Scientist: The surface our nanobody covers is formed by two helices and the edge of a neighbouring beta strand. It belongs to a RelE/ParE family toxin from a type II toxin-antitoxin system of Pseudomonadota.

The target sequence is MAEEDLLCILEFIGEDDPDAALALVQMIREKVEGLRVRPRLYRAGRVSGTREMVVHHNYIVVYSIDADVVEILNVKHARQEWP

The starting binder is EVQLLESGGGEVQPGGSLRLSCAASGFNVSDAFMSWYRQAPGKQREWVSTIFLGGSTIYAESVKGRFTISRDNAKNTLYLQMSSLRAEDTAVYYCAAVLGLGFRIPIGGPPSGPYWGQGTLVTVKP

Colleague: Every structure and binding outcome here is a computed prediction, not a measurement. Numbering runs sequentially along each chain, without an antibody scheme. Each variant is built on the best design so far, the template.

Scientist: First come F33W in CDR1 and L101F in CDR3. F33 has no stable contact, while L101 rests against target R29. Would the pair help or hurt the interaction?

Colleague: Help, according to the prediction, so this becomes the template. W33 hydrogen-bonds to target E3 and touches L6 and V25, while F101 finds no lasting partner. The larger indole, with its hydrogen-bond donor, offers a plausible explanation, but neither substitution is tested alone.

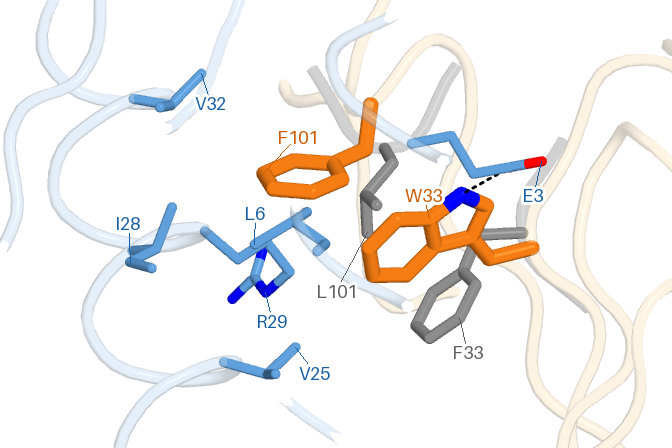
F33W and L101F near target E3, L6, V25 and R29, with old side chains gray, new ones orange and target residues blue. Only one of the repeated predictions is pictured each time, with dashes for its possible hydrogen bonds; the description keeps to bonds found in a majority of the models.

Scientist: Next are W33D and, in CDR3, I105P, I107G and G113N. W33 has those contacts, I105 lies against target V32, R36 and I72, and I107 against P39 and D68 through V70. The isoleucines also form backbone hydrogen bonds with target V70 and D68, and G113 grazes R29. What is the net effect?

Colleague: A large predicted loss, so the template stays. The binder can no longer be placed reliably. Proline cannot donate a backbone hydrogen bond, and aspartate and glycine remove hydrophobic surface, so several causes are possible.

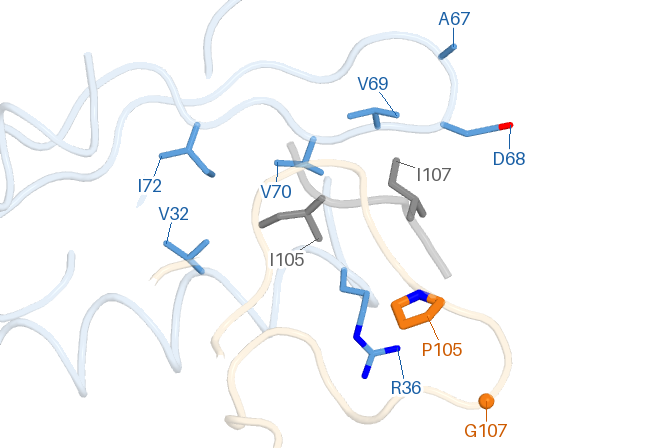
I107G and I105P overlaid on the earlier design's pose, near target V32, R36, D68 and V70.

Scientist: In CDR3, F103 bonds to the backbone of target I72, and I105 sits against V32, R36 and I72. Explain what F103W with I105L does to binding.

Colleague: It leaves predicted binding about the same, and neither is kept. W103 adds contacts with target A2, E3, L6 and I72, while L105 reproduces those of isoleucine. The contacts don't explain why the extra packing brings no gain.

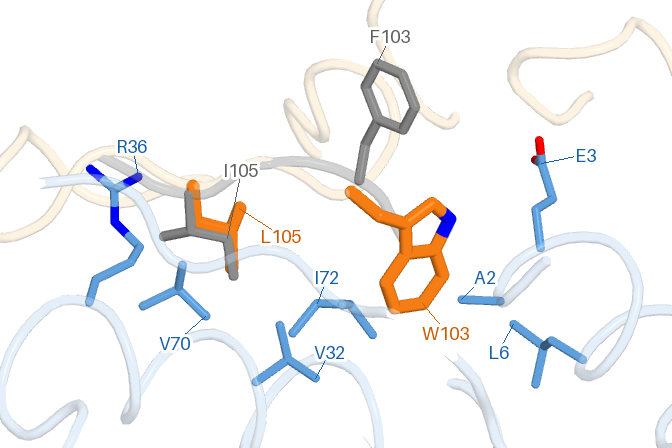
F103W and I105L among target A2, E3, L6, V32, R36 and I72.

Scientist: Now F103W comes with V98I, G102S and G113K, all in CDR3. F103 has its backbone bond, V98 leans on target R29, and G102 and G113 only brush I72 and R29 respectively. How does this alter recognition?

Colleague: Modelled recognition improves, and all four enter the template. W103 meets target A2, L6 and I72 and hydrogen-bonds to E3. I98 stays on target R29, while S102 and K113 have no stable contacts. Binder F101 and S112 gain contacts with target E33 and R29 respectively, though W33 and L53 lose their bonds to E3 and W33 leaves L6. The benefit may be collective.

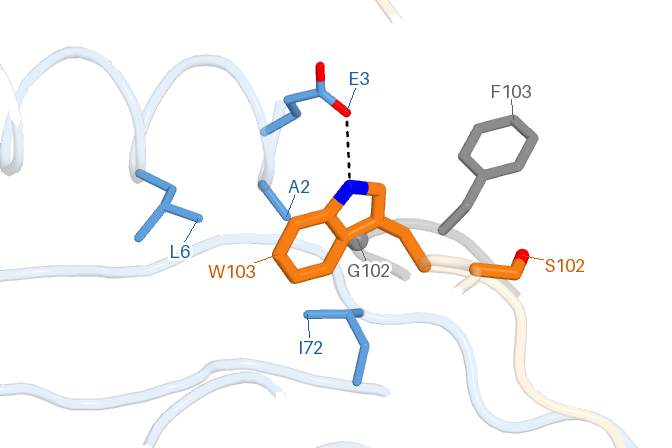
F103W and G102S beside target A2, E3, L6 and I72.

Scientist: Binder F101 now covers target R29, V32 and E33, and I107 touches P39, D68 and V70. Compared with the template, does F101Y with I107V improve binding?

Colleague: No, predicted binding declines sharply, with no dependable placement, and both are dropped. An added hydroxyl may fit poorly, or valine may be too short. Even conservative substitutions can be costly together.

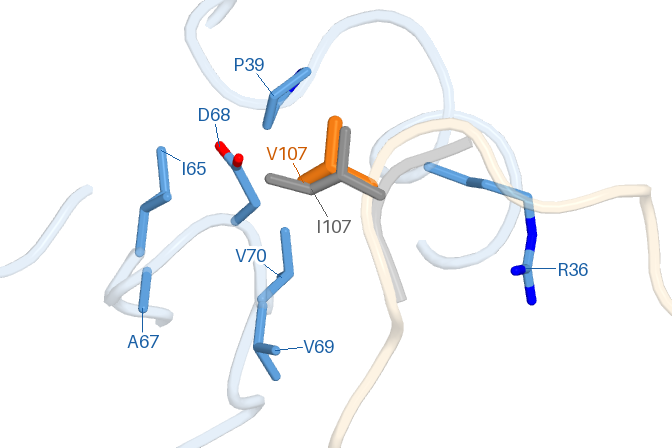
I107V near target P39, D68 and V70.

Scientist: P111 in CDR3 rests on target R36. Rank P111R against the template: which binds more strongly?

Colleague: Neither; they look equivalent in the prediction, so proline stays. R111 still touches target R36 but brings like charges close, and binder S112 loses its bond to target R29. These costs appear tolerable.

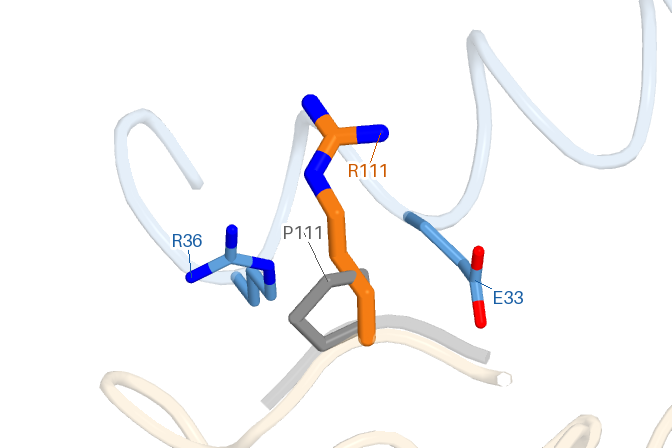
P111R beside target E33 and R36.

Scientist: L53 in CDR2 makes only glancing contact with target E3. Would L53R help or hurt?

Colleague: It is predicted to help, and is carried forward. R53 forms a salt bridge with target E3, probably a better use of that acid than a nearby leucine. Binder F52, K64 and W103 also gain contacts with target V25, G14 and I28 respectively, while G54 loses its bond to E3.

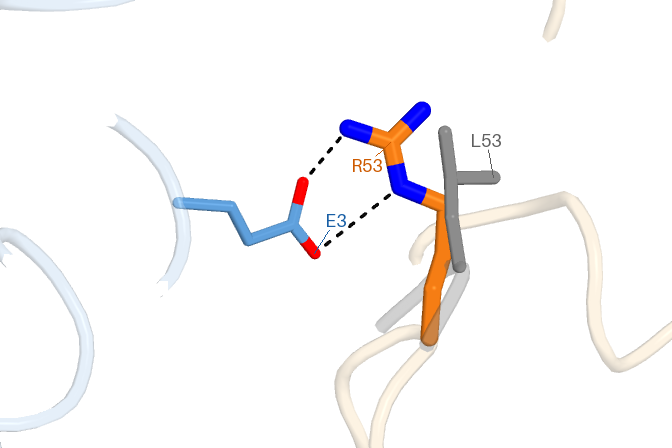
L53R beside target E3.

Scientist: Binder W103 contacts target A2, E3, L6, I28 and I72, and I105 still meets V32, R36 and I72. What is the net effect of W103Y with I105M?

Colleague: A heavy loss in computed binding, so the template stands. No trustworthy complex emerges. Tyrosine may not fill the indole's space, and flexible methionine may fit less well than isoleucine, but their effects cannot be separated.

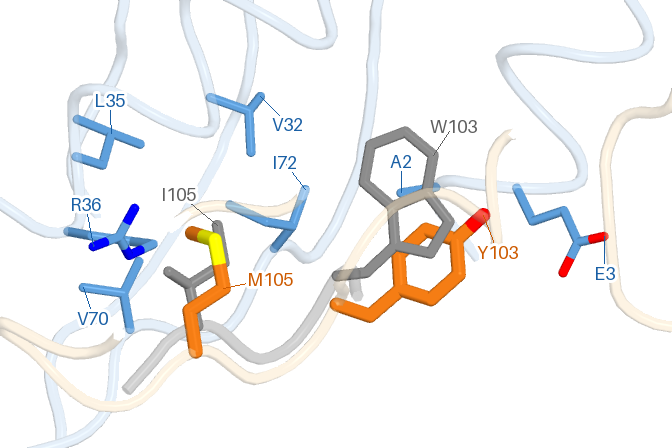
I105M and W103Y near target A2, E3, V32, R36 and I72.

Scientist: G100 in CDR3 has no consistent contact with the target. Explain what G100Y does.

Colleague: It severely impairs predicted binding and is discarded. The binder's position becomes uncertain, and no direct contact of the glycine explains that. Perhaps the loop needs glycine's backbone freedom or has no room for a ring.

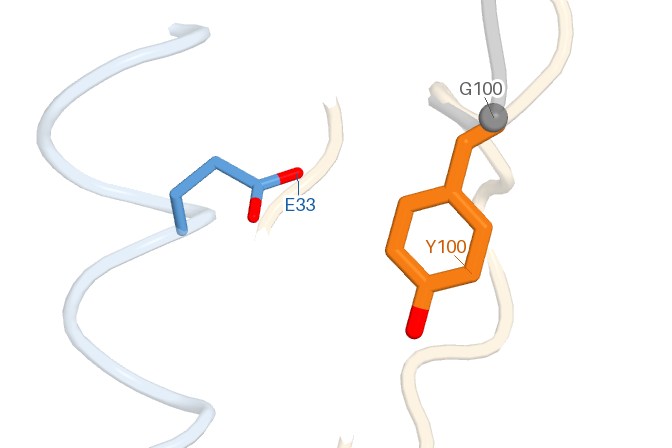
G100Y near target E33.

Scientist: F52 in CDR2 lies across target L7, L10 and V25. How does F52S alter recognition?

Colleague: Predicted recognition becomes far worse, so F52 remains. There is no convincing bound arrangement. A small, polar serine probably cannot cover this hydrophobic patch between the helices.

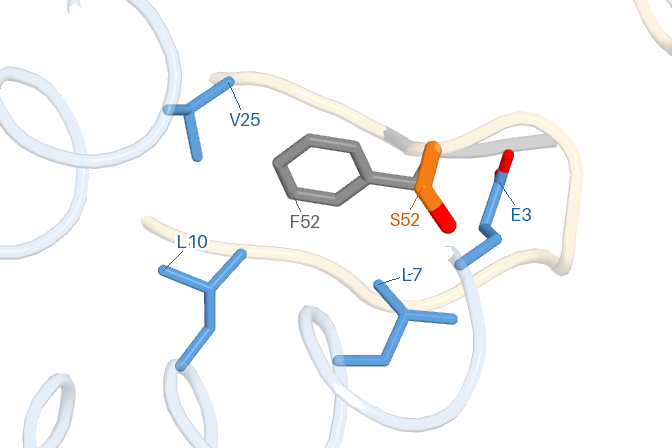
F52S overlaid on the earlier design's pose, with target E3, L7, L10 and V25.

Scientist: Binder I107 touches target P39, D68 and V70, with a backbone bond to D68. Does I107M improve on the template?

Colleague: No, expected binding declines, and isoleucine stays. M107 keeps the same partners, while target R36 trades packing with binder P111 for a bond to the P110 backbone. That explains little, though the site may prefer a stiffer, branched side chain.

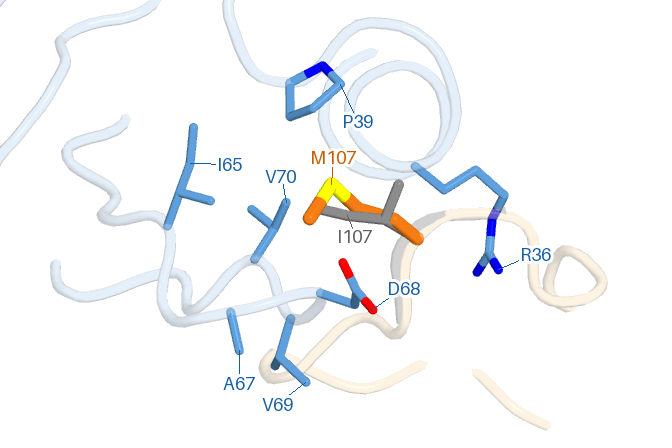
I107M among target R36, P39, D68 and V70.

Scientist: Take F52Y, S56I, F101H and R104I. On the target, F52 covers L7, L10 and V25, and S56 in CDR2 touches L7. F101 meets target R29, V32 and E33, while R104 in CDR3 touches V69 and salt-bridges E71. Which binds more strongly, variant or template?

Colleague: The template, by a wide predicted margin, so it stays. The variant cannot be positioned with confidence. Two rings become more polar and a salt-bridging charge disappears, any of which might contribute, as might the extra bulk at 56.

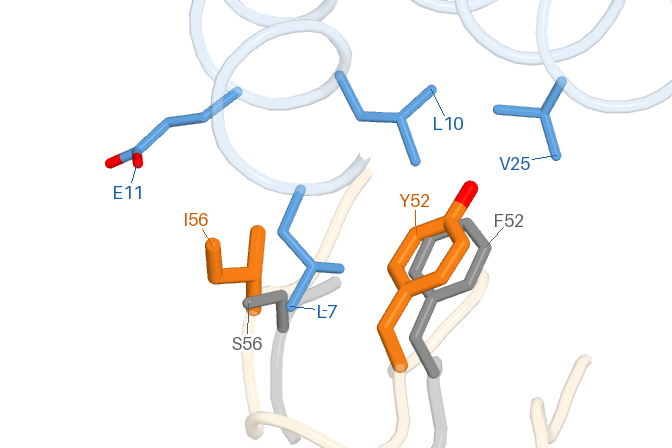
F52Y and S56I near target L7, L10, E11 and V25.

Scientist: Binder R53 has its salt bridge with target E3. Would R53N help or hurt?

Colleague: Hurt, the prediction says, so arginine is retained. N53 scarcely reaches target E3, much like the earlier leucine. Both shorter, neutral residues fare worse, suggesting that reach and positive charge matter here.

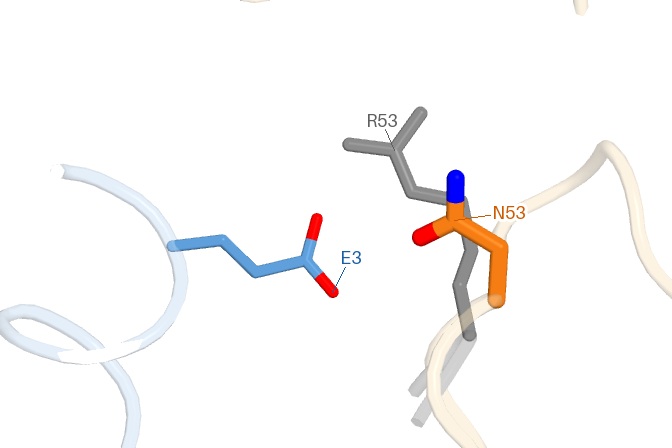
R53N beside target E3.

Scientist: Binder S56 touches only target L7. What is the net effect of S56L?

Colleague: A net gain in predicted binding, making this the template. L56 spans target L7, L10 and E11, likely extending the hydrophobic cover beside binder F52. The earlier S56I came with other substitutions, so its result said little about this position.

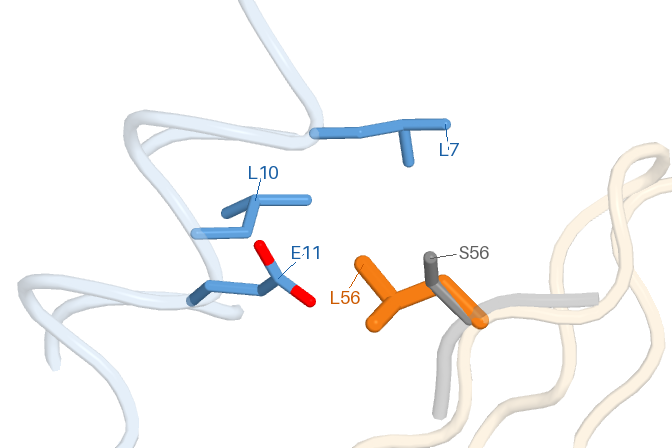
S56L against target L7, L10 and E11.

Scientist: In CDR3, P110 skims target R36, and S112 hydrogen-bonds to R29 and E33. Explain what P110R with S112Y does.

Colleague: It greatly impairs modelled binding, and neither is kept. R110 makes a backbone hydrogen bond with target R36. Y112 rests on target E33 and has backbone bonds with R29 and E33, but serine's side-chain bonds are gone. Binder W33, F101 and P111 also lose packing. Added bulk may be displacing the loop, though either substitution could be responsible.

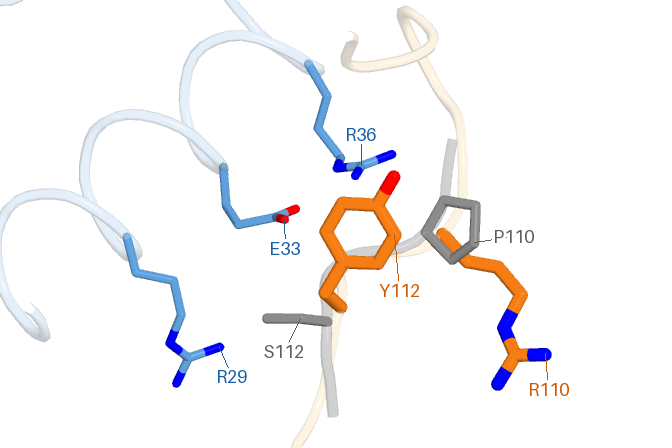
S112Y and P110R near target R29, E33 and R36.

Scientist: G108 in CDR3 shares a backbone hydrogen bond with target R36. How does G108V alter recognition?

Colleague: Recognition is predicted to worsen, so glycine stays. V108 loses that bond, binder I107 leaves target P39 and V70, and binder P111 leaves R36. New contacts from binder R104 and P110 apparently don't compensate. Valine probably resists a backbone shape that glycine adopts easily.

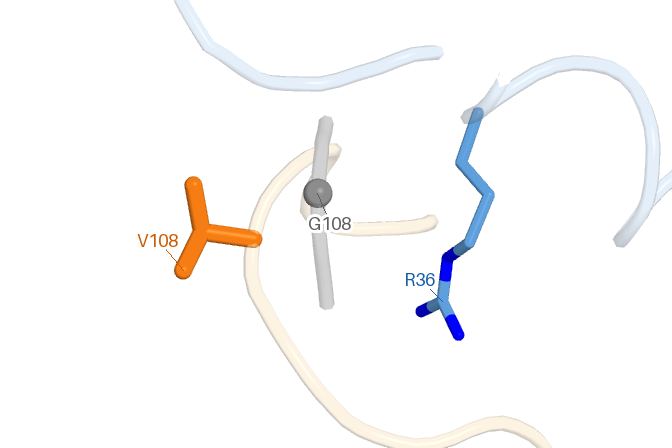
G108V beside target R36.

Scientist: Binder I105 still sits against target V32, R36 and I72, while P114 in CDR3 has no stable partner. Does I105L with P114E improve on the template?

Colleague: Yes, predicted binding improves, and both are adopted. L105 keeps the backbone bond to target V70 and adds packing against E33 and V70, though binder W33 loses a contact with L6. E114 just grazes target R29, perhaps offering some charge attraction. I105L brought no gain alongside F103W on an earlier template, so it cannot take sole credit.

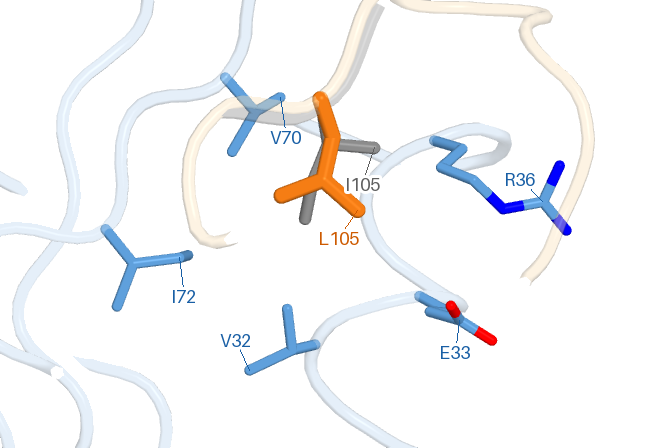
I105L among target V32, E33, R36, V70 and I72.

Scientist: Binder F101 covers target R29, V32 and E33. Rank F101D against the template.

Colleague: The template is predicted to bind far more strongly and is kept. D101 holds no lasting contact. Binder W103 loses target I28 and V75, and S112 its bond to R29, although W33 and I107 gain some packing. Aspartate removes the ring and may be repelled by target E33, which could unsettle neighbouring parts of the loop.

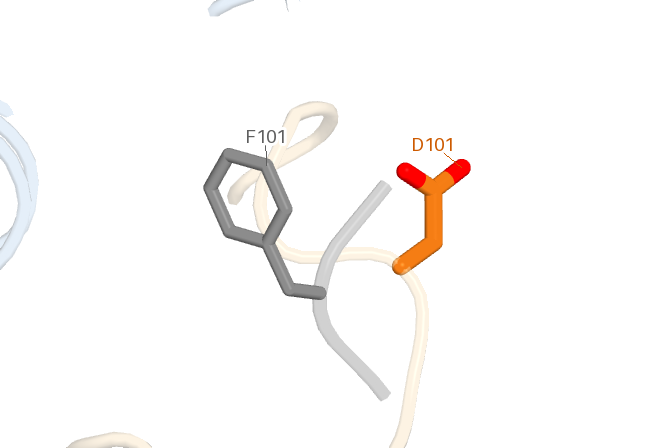
F101D with the old binder overlaid on the new pose, and no target residue near enough to draw.

Scientist: Which design is best overall?

Colleague: The one carrying F33W, L53R, S56L, V98I, L101F, G102S, F103W, I105L, G113K and P114E. Its modelled interface is confident, and it is predicted to bind far better than the start.

Its sequence is EVQLLESGGGEVQPGGSLRLSCAASGFNVSDAWMSWYRQAPGKQREWVSTIFRGGLTIYAESVKGRFTISRDNAKNTLYLQMSSLRAEDTAVYYCAAILGFSWRLPIGGPPSKEYWGQGTLVTVKP

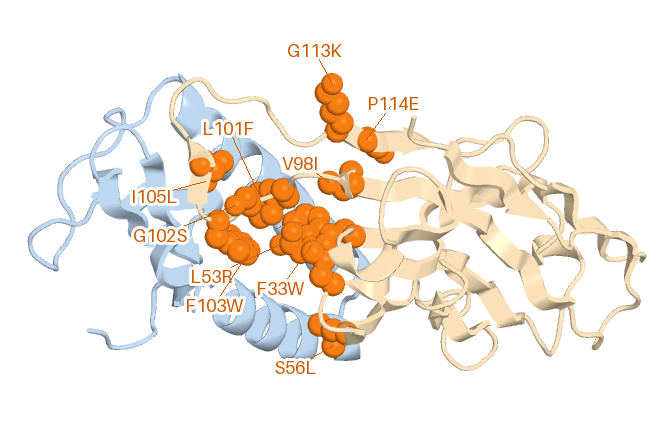
The whole final complex, with the target pale blue, the binder pale orange and side chains that differ from the start as orange spheres.

Scientist: What does this target want from a binder?

Colleague: The predictions favor a CDR3 that runs along the target's strand edge, with binder positions 103, 105 and 107 bonding to the backbone of I72, V70 and D68. Their side chains supply hydrophobic packing: tryptophan at 103, leucine or isoleucine at 105, and isoleucine at 107. Over the helices, they favor binder F52 and L56 on the patch around target L7 and L10, F101 over V32, and a long, positive side chain at 53 for E3. Binder W33 near target V25 and a small hydrogen-bonding S112 beside R29 and E33 also fit, though the evidence for these, as for 103 and 105, comes from grouped substitutions.

The predictions disfavor small polar replacements for the binder's rings at 52 and 101, a shorter neutral residue at 53, methionine at 107, and added bulk at 110 and 112 together. They also favor leaving glycine at 100 and 108, where the loop's shape seems to matter more than extra surface.